User: A tyrosine flanked by two aspartates sits in a loop of my target, a KTSC domain-containing protein, and a nanobody is modelled against that site.

Target: MSTQLIKIFKNGSTNFVDLPAELDKNREVTKIYDYDGNELKINFLRDEVFYKGIWCQFQKKQGD

Starting nanobody: QVQLQESGGGLVQPGGSLRLSCAASGSTLTGHVVGWYRQVPGKERELVATIFVNGKTLFADSARGRFTISRGNAKNTVYLQMNNLKPEDTAVYYCWSIDRATGGPATWGQGTQVTVSS

The two are predicted to dock like this:
């Protein structure tokens, strides 16, 4: 298990925030945390995370 | 605008310990998520430790059990205590921070070299 900062985008926006995440050995995101360390809900089929009341797209920084 | 300066790197024998410091200026780290990543030339960056605003911590498996991360809020500094160091821990260590109030991209420091060698 590794950790990375990942980019979180609101729908239709080019603005993003970084959030801490855990990745498995295949570099797939397994957990995403808010700034208080709470685990956020993930939709793995759409690569979305529920952040501040809305579903946002997330993007890994590495392996692009 | 926060500015970060790492210190405390150096040469240490395997099994040794080292404490890195991430000193902040321009803003307080109290409301920031702060962490450390390391870079070995030719390899991907590895985020090894994170301390959240509420004091919870997160470690990569490579660091768990050997490293601890803490805040010195009176000194506006975050520390990475590295114990039982191994040659694989050799890297440039960078601290980073994110202001919870604004979010956004992380701010990064300039780095400090850690070398673990006999």
């Amino acid at each position: 298990m590794s950790t990375q900062l990942i980019k979180i985008f609101k729908n239709g926006s080019t603005n993003f925030v970084d959030l801490p995440a855990e990745l498995d050995k295949n570099r797939e995101v397994t957990k995403i945390y808010d700034y208080d360390g709470n685990e956020l809900k993930i939709n793995f089929l759409r690569d979305e995370v529920f952040y501040k009341g809305i579903w946002c797209q997330f993007q890994k920084k590495q392996g692009d | 605008q926060v500015q970060l300066q790492e210190s405390g790197g150096g040469l240490v024998q395997p099994g040794g310990s080292l404490r890195l410091s991430c000193a902040a200026s321009g803003s307080t780290l109290t409301g920031h998520v702060v962490g450390w990543y390391r870079q070995v030339p030719g390899k991907e960056r590895e985020l090894v430790a994170t301390i959240f605003v509420n004091g919870k911590t997160l470690f990569a498996d490579s660091a768990r059990g050997r490293f601890t991360i803490s805040r010195g809020n009176a000194k506006n500094t975050v520390y990475l205590q590295m114990n039982n160091l191994k040659p694989e821990d050799t890297a440039v260590y960078y601290c980073w921070s994110i202001d919870r109030a604004t979010g956004g991209p992380a701010t990064w420091g300039q780095g400090t070299q850690v070398t673990v060698s006999s």

How does the binder sit?

Advisor: Every structure and binding effect here is a computational prediction, not a measurement. Numbering runs sequentially along each chain, with no antibody scheme. The binder's CDRs surround that tyrosine, target Y35, while its framework lies along target M1 to L5. Each variant is compared with the parent sequence, the best design so far.

User: Predict the consequence of T30S+K56R for target engagement.

Advisor: Probably no change, so the parent sequence stays. Binder position 30, in CDR1, has no steady contact either way. In CDR2, arginine keeps the lysine's packing on target G37 and adds hydrogen bonds to that backbone and to target N38, but binder W108 loses contact with target L5.

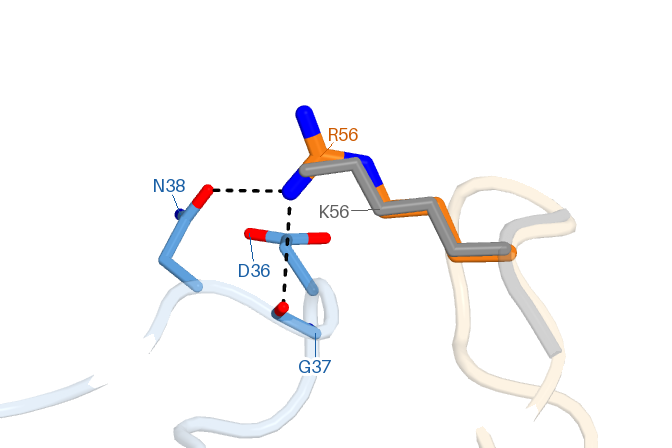
K56R beside target D36, G37 and N38, with the old side chain gray, the new one orange and target residues blue. Each close-up shows one of several predicted models, with close polar atoms joined by dashes; the description keeps to bonds found in a majority of the models.

User: Does A106I strengthen binding?

Advisor: Yes, the predicted gain is large, and this becomes the parent sequence. The CDR3 alanine makes a backbone hydrogen bond to target D18, whereas isoleucine packs against that residue. Binder P105 and W108 lose contacts, but framework Y37 now packs on target L5 and hydrogen-bonds to its backbone. The bulkier side chain may seat the binder better against these strands.

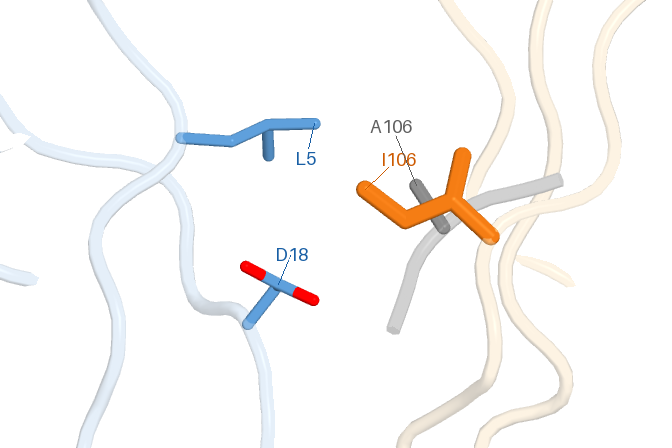
A106I with target L5 and D18.

User: Is the T50N+L58A variant a tighter or a looser binder?

Advisor: Much looser, by prediction. In CDR2, T50 only grazes target P20, and asparagine makes no steady contact. L58 rests on target T3, E22 and Y33, all lost with alanine, and binder D61 loses its backbone pairing with target M1. The missing leucine is a plausible cause, though the mutations are not separated.

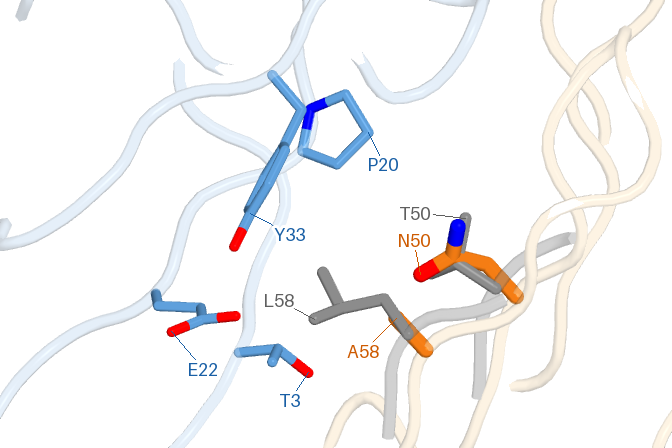
T50N+L58A with target T3, P20, E22 and Y33.

User: Say what T30S alone does to the interaction.

Advisor: Nothing notable; the predicted interaction holds. Neither side chain steadily touches the target, so the lost methyl group seems unimportant. The parent sequence keeps threonine.

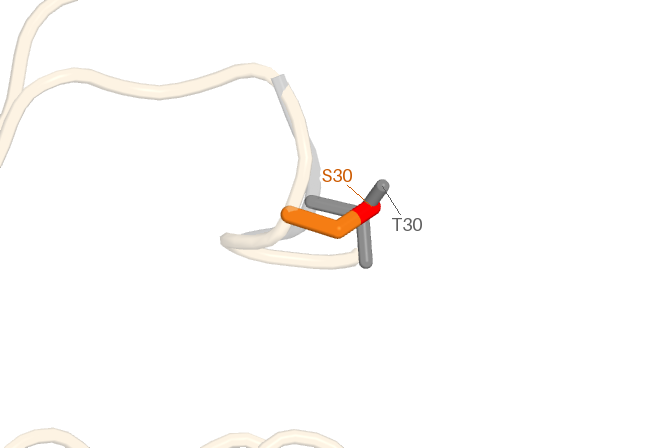
T30S, with no target residue near enough to draw.

User: What is the consequence of W96L+I106N for engagement?

Advisor: Probably much weaker engagement. The CDR3 tryptophan packs on target L5, which the smaller leucine hardly reaches, and asparagine loses the isoleucine's contact with target D18. Binder I98 also leaves D18, and binder Y37 loses its bond to the L5 backbone. Both mutations remove nonpolar surface, so either could be responsible.

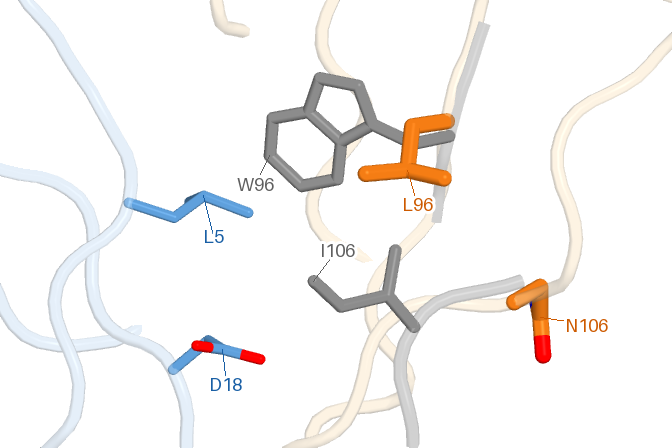
W96L+I106N with target L5 and D18.

User: Does T102P strengthen binding?

Advisor: No, predicted binding stays about the same, and the mutation is not kept. This CDR3 threonine just brushes target V17, and proline has no steady contact. The loop apparently tolerates a more rigid residue here.

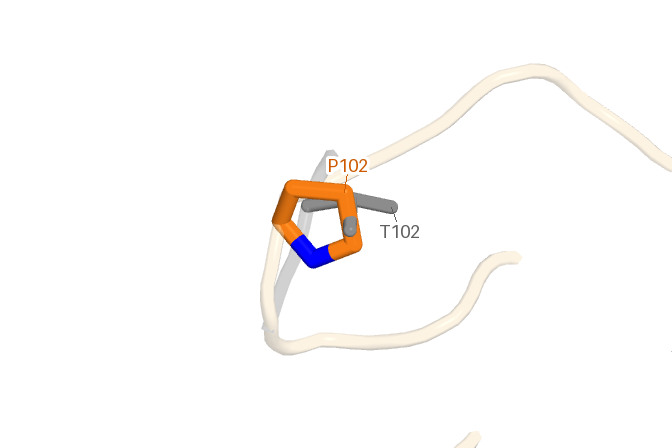
T102P, with no target residue within drawing range.

User: Is T50I tighter or looser than the parent sequence?

Advisor: Far looser in the model. Isoleucine does pack on target P20, and binder K56 gains contact with target Y33. However, the framework loses binder E44's salt bridge to target R27 and the hydrogen bonds from binder Y37 and L47 to target L5 and T3. Replacing the small threonine may shift the whole binder, at a cost beyond the local gain.

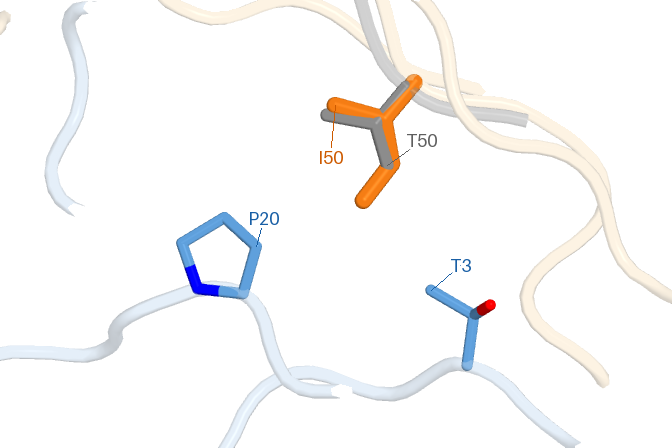
T50I with target T3 and P20.

User: What does F59W+R100Y do to the interaction?

Advisor: It is predicted to loosen it. Binder position 59, in CDR2, only skims target M1 and T3 with either ring. In CDR3, tyrosine preserves packing on target Y35 but turns the arginine's salt bridge with target D36 into contact through packing and a hydrogen bond. New bonds to target Q4 and N38 do not compensate. The lost charge may matter, although F59W could contribute.

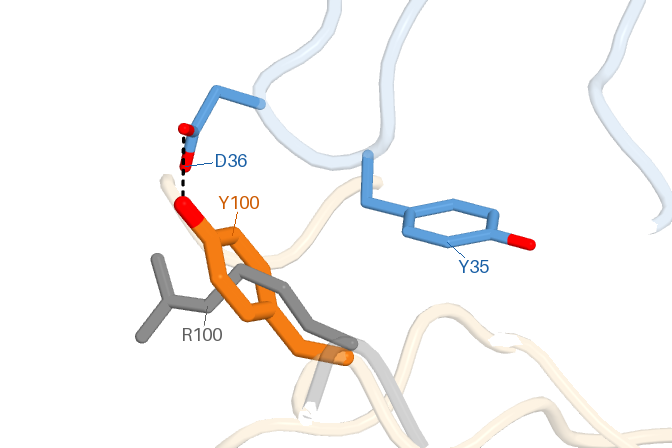
R100Y with target Y35 and D36.

User: Predict how I106L affects engagement.

Advisor: Probably weaker engagement. Leucine packs on target L5 instead of D18, while binder Y37 and G103 lose hydrogen bonds to target L5 and Y35. The two side chains are isomers, so shape seems to count: isoleucine branches closer to the backbone.

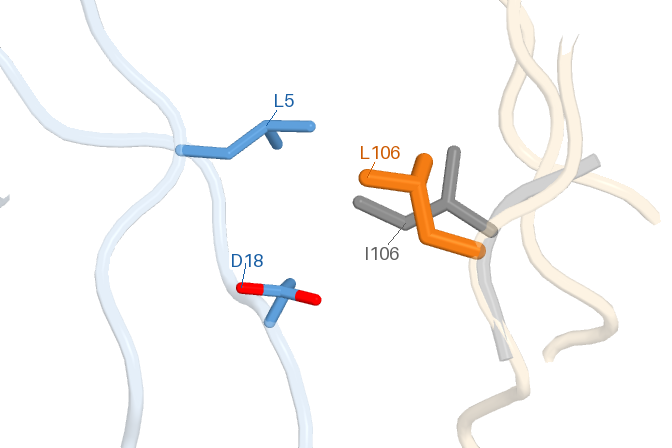
I106L with target L5 and D18.

User: Does I98L strengthen binding?

Advisor: No, predicted binding gets weaker. This CDR3 isoleucine touches target L5, D18 and Y35, and leucine keeps only the first two. Binder I106 gains contact with L5, but that apparently cannot replace the link to the tyrosine.

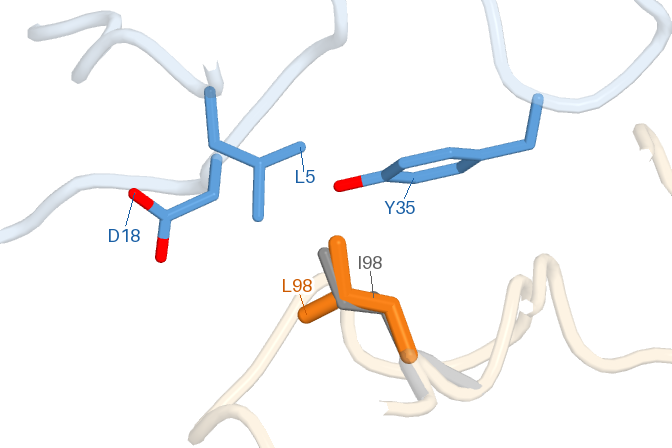
I98L with target L5, D18 and Y35.

User: Is the F52Q variant tighter or looser?

Advisor: Much looser, as computed. The CDR2 phenylalanine lies across target P20 and the whole stretch from Y33 to G37, while glutamine retains only G37. Binder L58 also loses target T3 and E22. A flexible polar chain seems a poor substitute for a broad ring that may also support its neighbors.

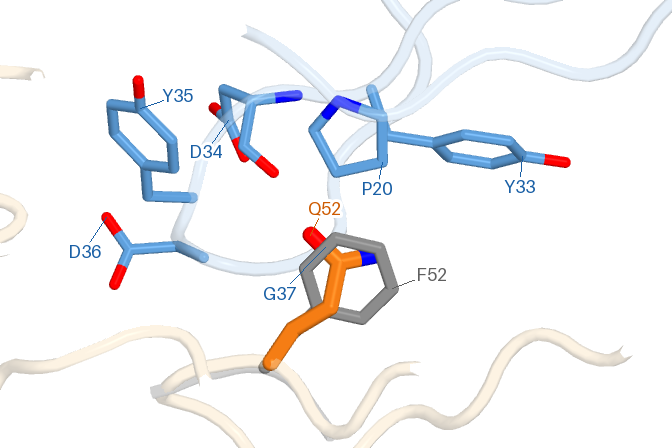
F52Q with target P20 and Y33 through G37.

User: Say what V33N+R100Y does to the interaction.

Advisor: It loosens the predicted interaction greatly. In CDR1, valine's packing on target Y35 gives way to a hydrogen bond with that backbone, and position 100 again loses its salt bridge to target D36. Despite new framework bonds to target Q4, binder V53 loses its backbone pairing with Y35 and binder F52 leaves target Y33. The drop exceeds that of F59W+R100Y, which hints that V33N is costly without isolating it.

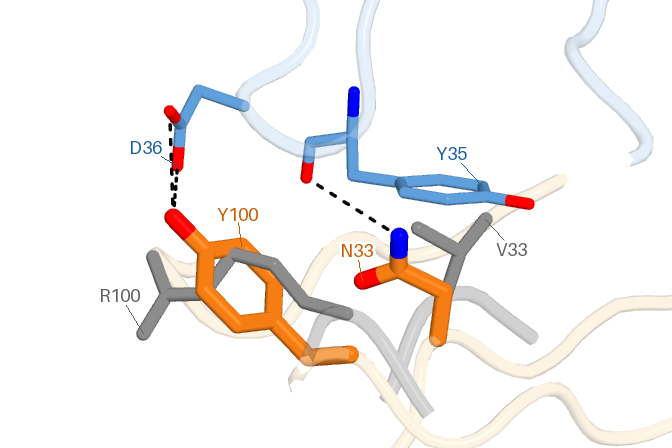
V33N+R100Y with target Y35 and D36.

User: What follows for engagement from K56R+T102S?

Advisor: Probably stronger engagement, and both mutations join A106I in the parent sequence. Arginine again adds hydrogen bonds to the target's G37 backbone and N38, plausibly helped by its wide guanidinium group. Serine, like threonine, scarcely meets target V17. Binder Y37 and R45 gain bonds to target Q4, though these also appear in weaker variants. Neither mutation can take sole credit, especially as K56R brings no gain alongside T30S on the starting sequence.

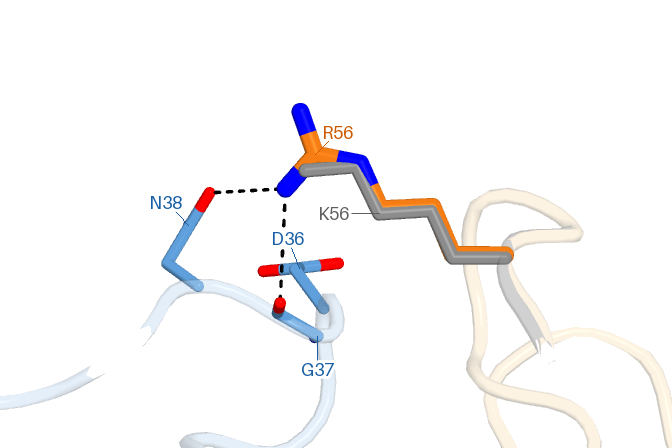
K56R with target D36, G37 and N38.

User: Does I106S strengthen binding?

Advisor: No, binding is expected to be much weaker. Serine replaces packing on target D18 with backbone and side-chain hydrogen bonds. Binder P105 regains target F16, while binder Y37 loses its bond to target Q4. Although the partner is an aspartate, isoleucine's nonpolar bulk appears more valuable than polar bonds, which compete with water.

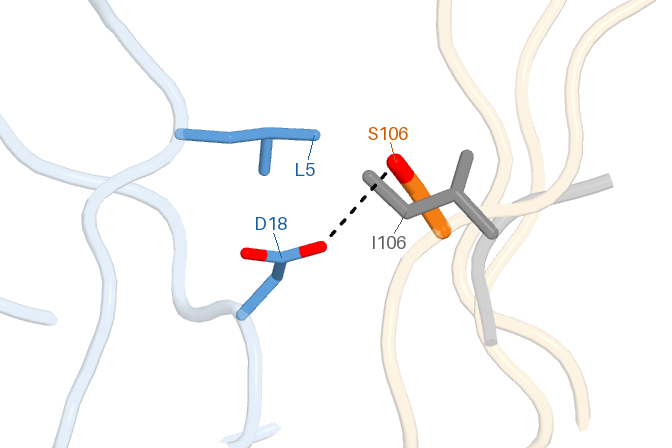
I106S with target L5 and D18.

User: Does F52L+D99F make a tighter or a looser binder?

Advisor: Looser, in the prediction. Leucine keeps target P20, Y33 and G37 but loses D34, Y35 and D36. Binder position 99, in CDR3, has no steady contact either way. Binder V53 and N54 gain loop contacts, yet binder Y37 loses its hydrogen bonds and E44 its salt bridge. This fits a need for the ring at position 52, though D99F could act indirectly.

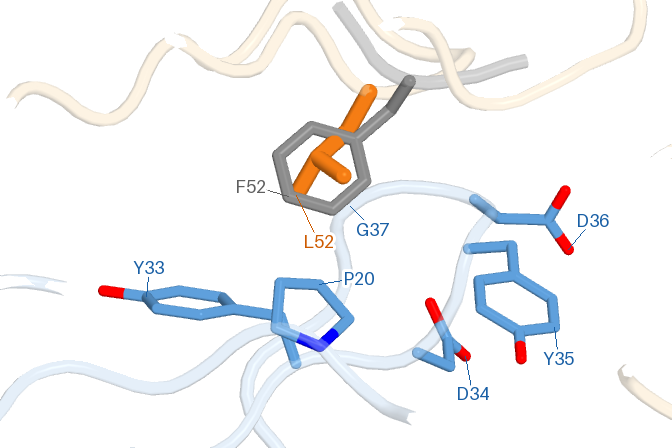
F52L with target P20 and Y33 through G37.

User: What does V33D+R56Q do to the interaction?

Advisor: It is predicted to loosen it sharply, but no reliable binding arrangement emerges, so the new contacts are unknown. In the parent sequence, binder V33 packs on target Y35 and binder R56 bonds to target G37 and N38. Adding a negative charge and removing a positive one near target D34 and D36 could be unfavorable, but that is conjecture.

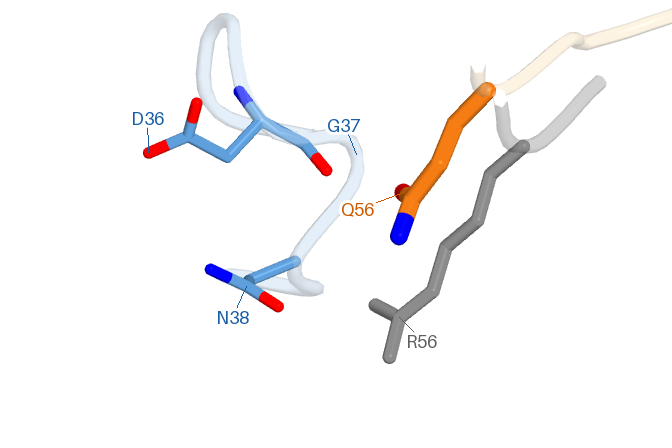
V33D+R56Q, showing R56Q with target D36, G37 and N38.

User: Predict the effect of G103T on engagement.

Advisor: Probably no change, so the parent sequence stands. The CDR3 glycine's backbone hydrogen bond to target Y35 becomes packing by threonine, while binder I98 loses contact with target D18. The gains and losses may simply cancel.

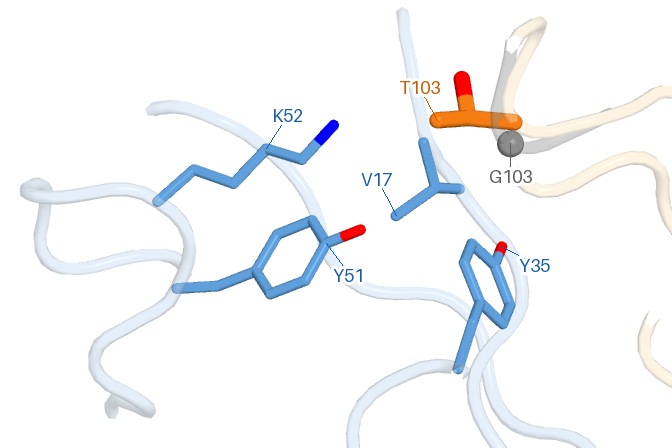
G103T with target V17, Y35, Y51 and K52.

User: Which design is best overall?

Advisor: The one carrying K56R+T102S+A106I, which has a confidently modelled interface and is predicted to bind far better than the start.

Final nanobody: QVQLQESGGGLVQPGGSLRLSCAASGSTLTGHVVGWYRQVPGKERELVATIFVNGRTLFADSARGRFTISRGNAKNTVYLQMNNLKPEDTAVYYCWSIDRASGGPITWGQGTQVTVSS

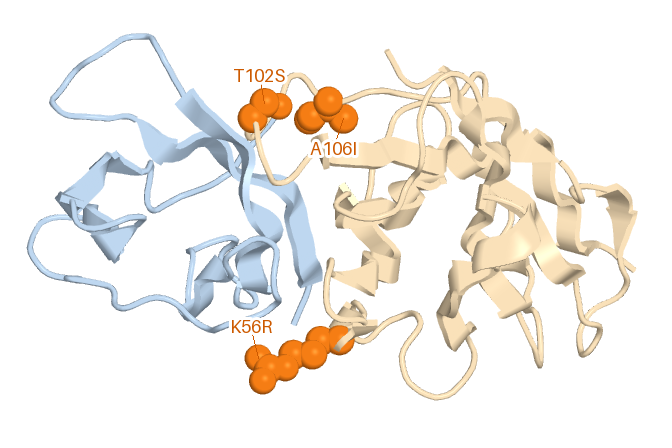
The whole final complex, with the target pale blue, the binder pale orange and side chains that differ from the start as orange spheres.

User: What does this target want from a binder?

Advisor: The predictions favor well-shaped nonpolar side chains against its strands and around the Y35 loop. The clearest cases are binder F52, a ring spanning that loop, I98, linking target L5, D18 and Y35, and I106, resting on target D18. Binder position 50 does best as threonine, and the framework's bonds to target M1 through L5 and R27 appear worth preserving.

Paired mutations give less certain support for binder V33 against target Y35, L58 against target T3, E22 and Y33, and W96 against target L5. They also favor arginine at binder positions 100 and 56, reaching target D36 and N38 respectively. Binder positions 30, 102 and 103 tolerate the substitutions tried.

The predictions argue against trading these packing residues for small or polar ones, treating leucine as interchangeable with isoleucine, or giving up positive charge beside the acidic loop. A new contact is a poor guide by itself, since it can come with losses elsewhere in the interface.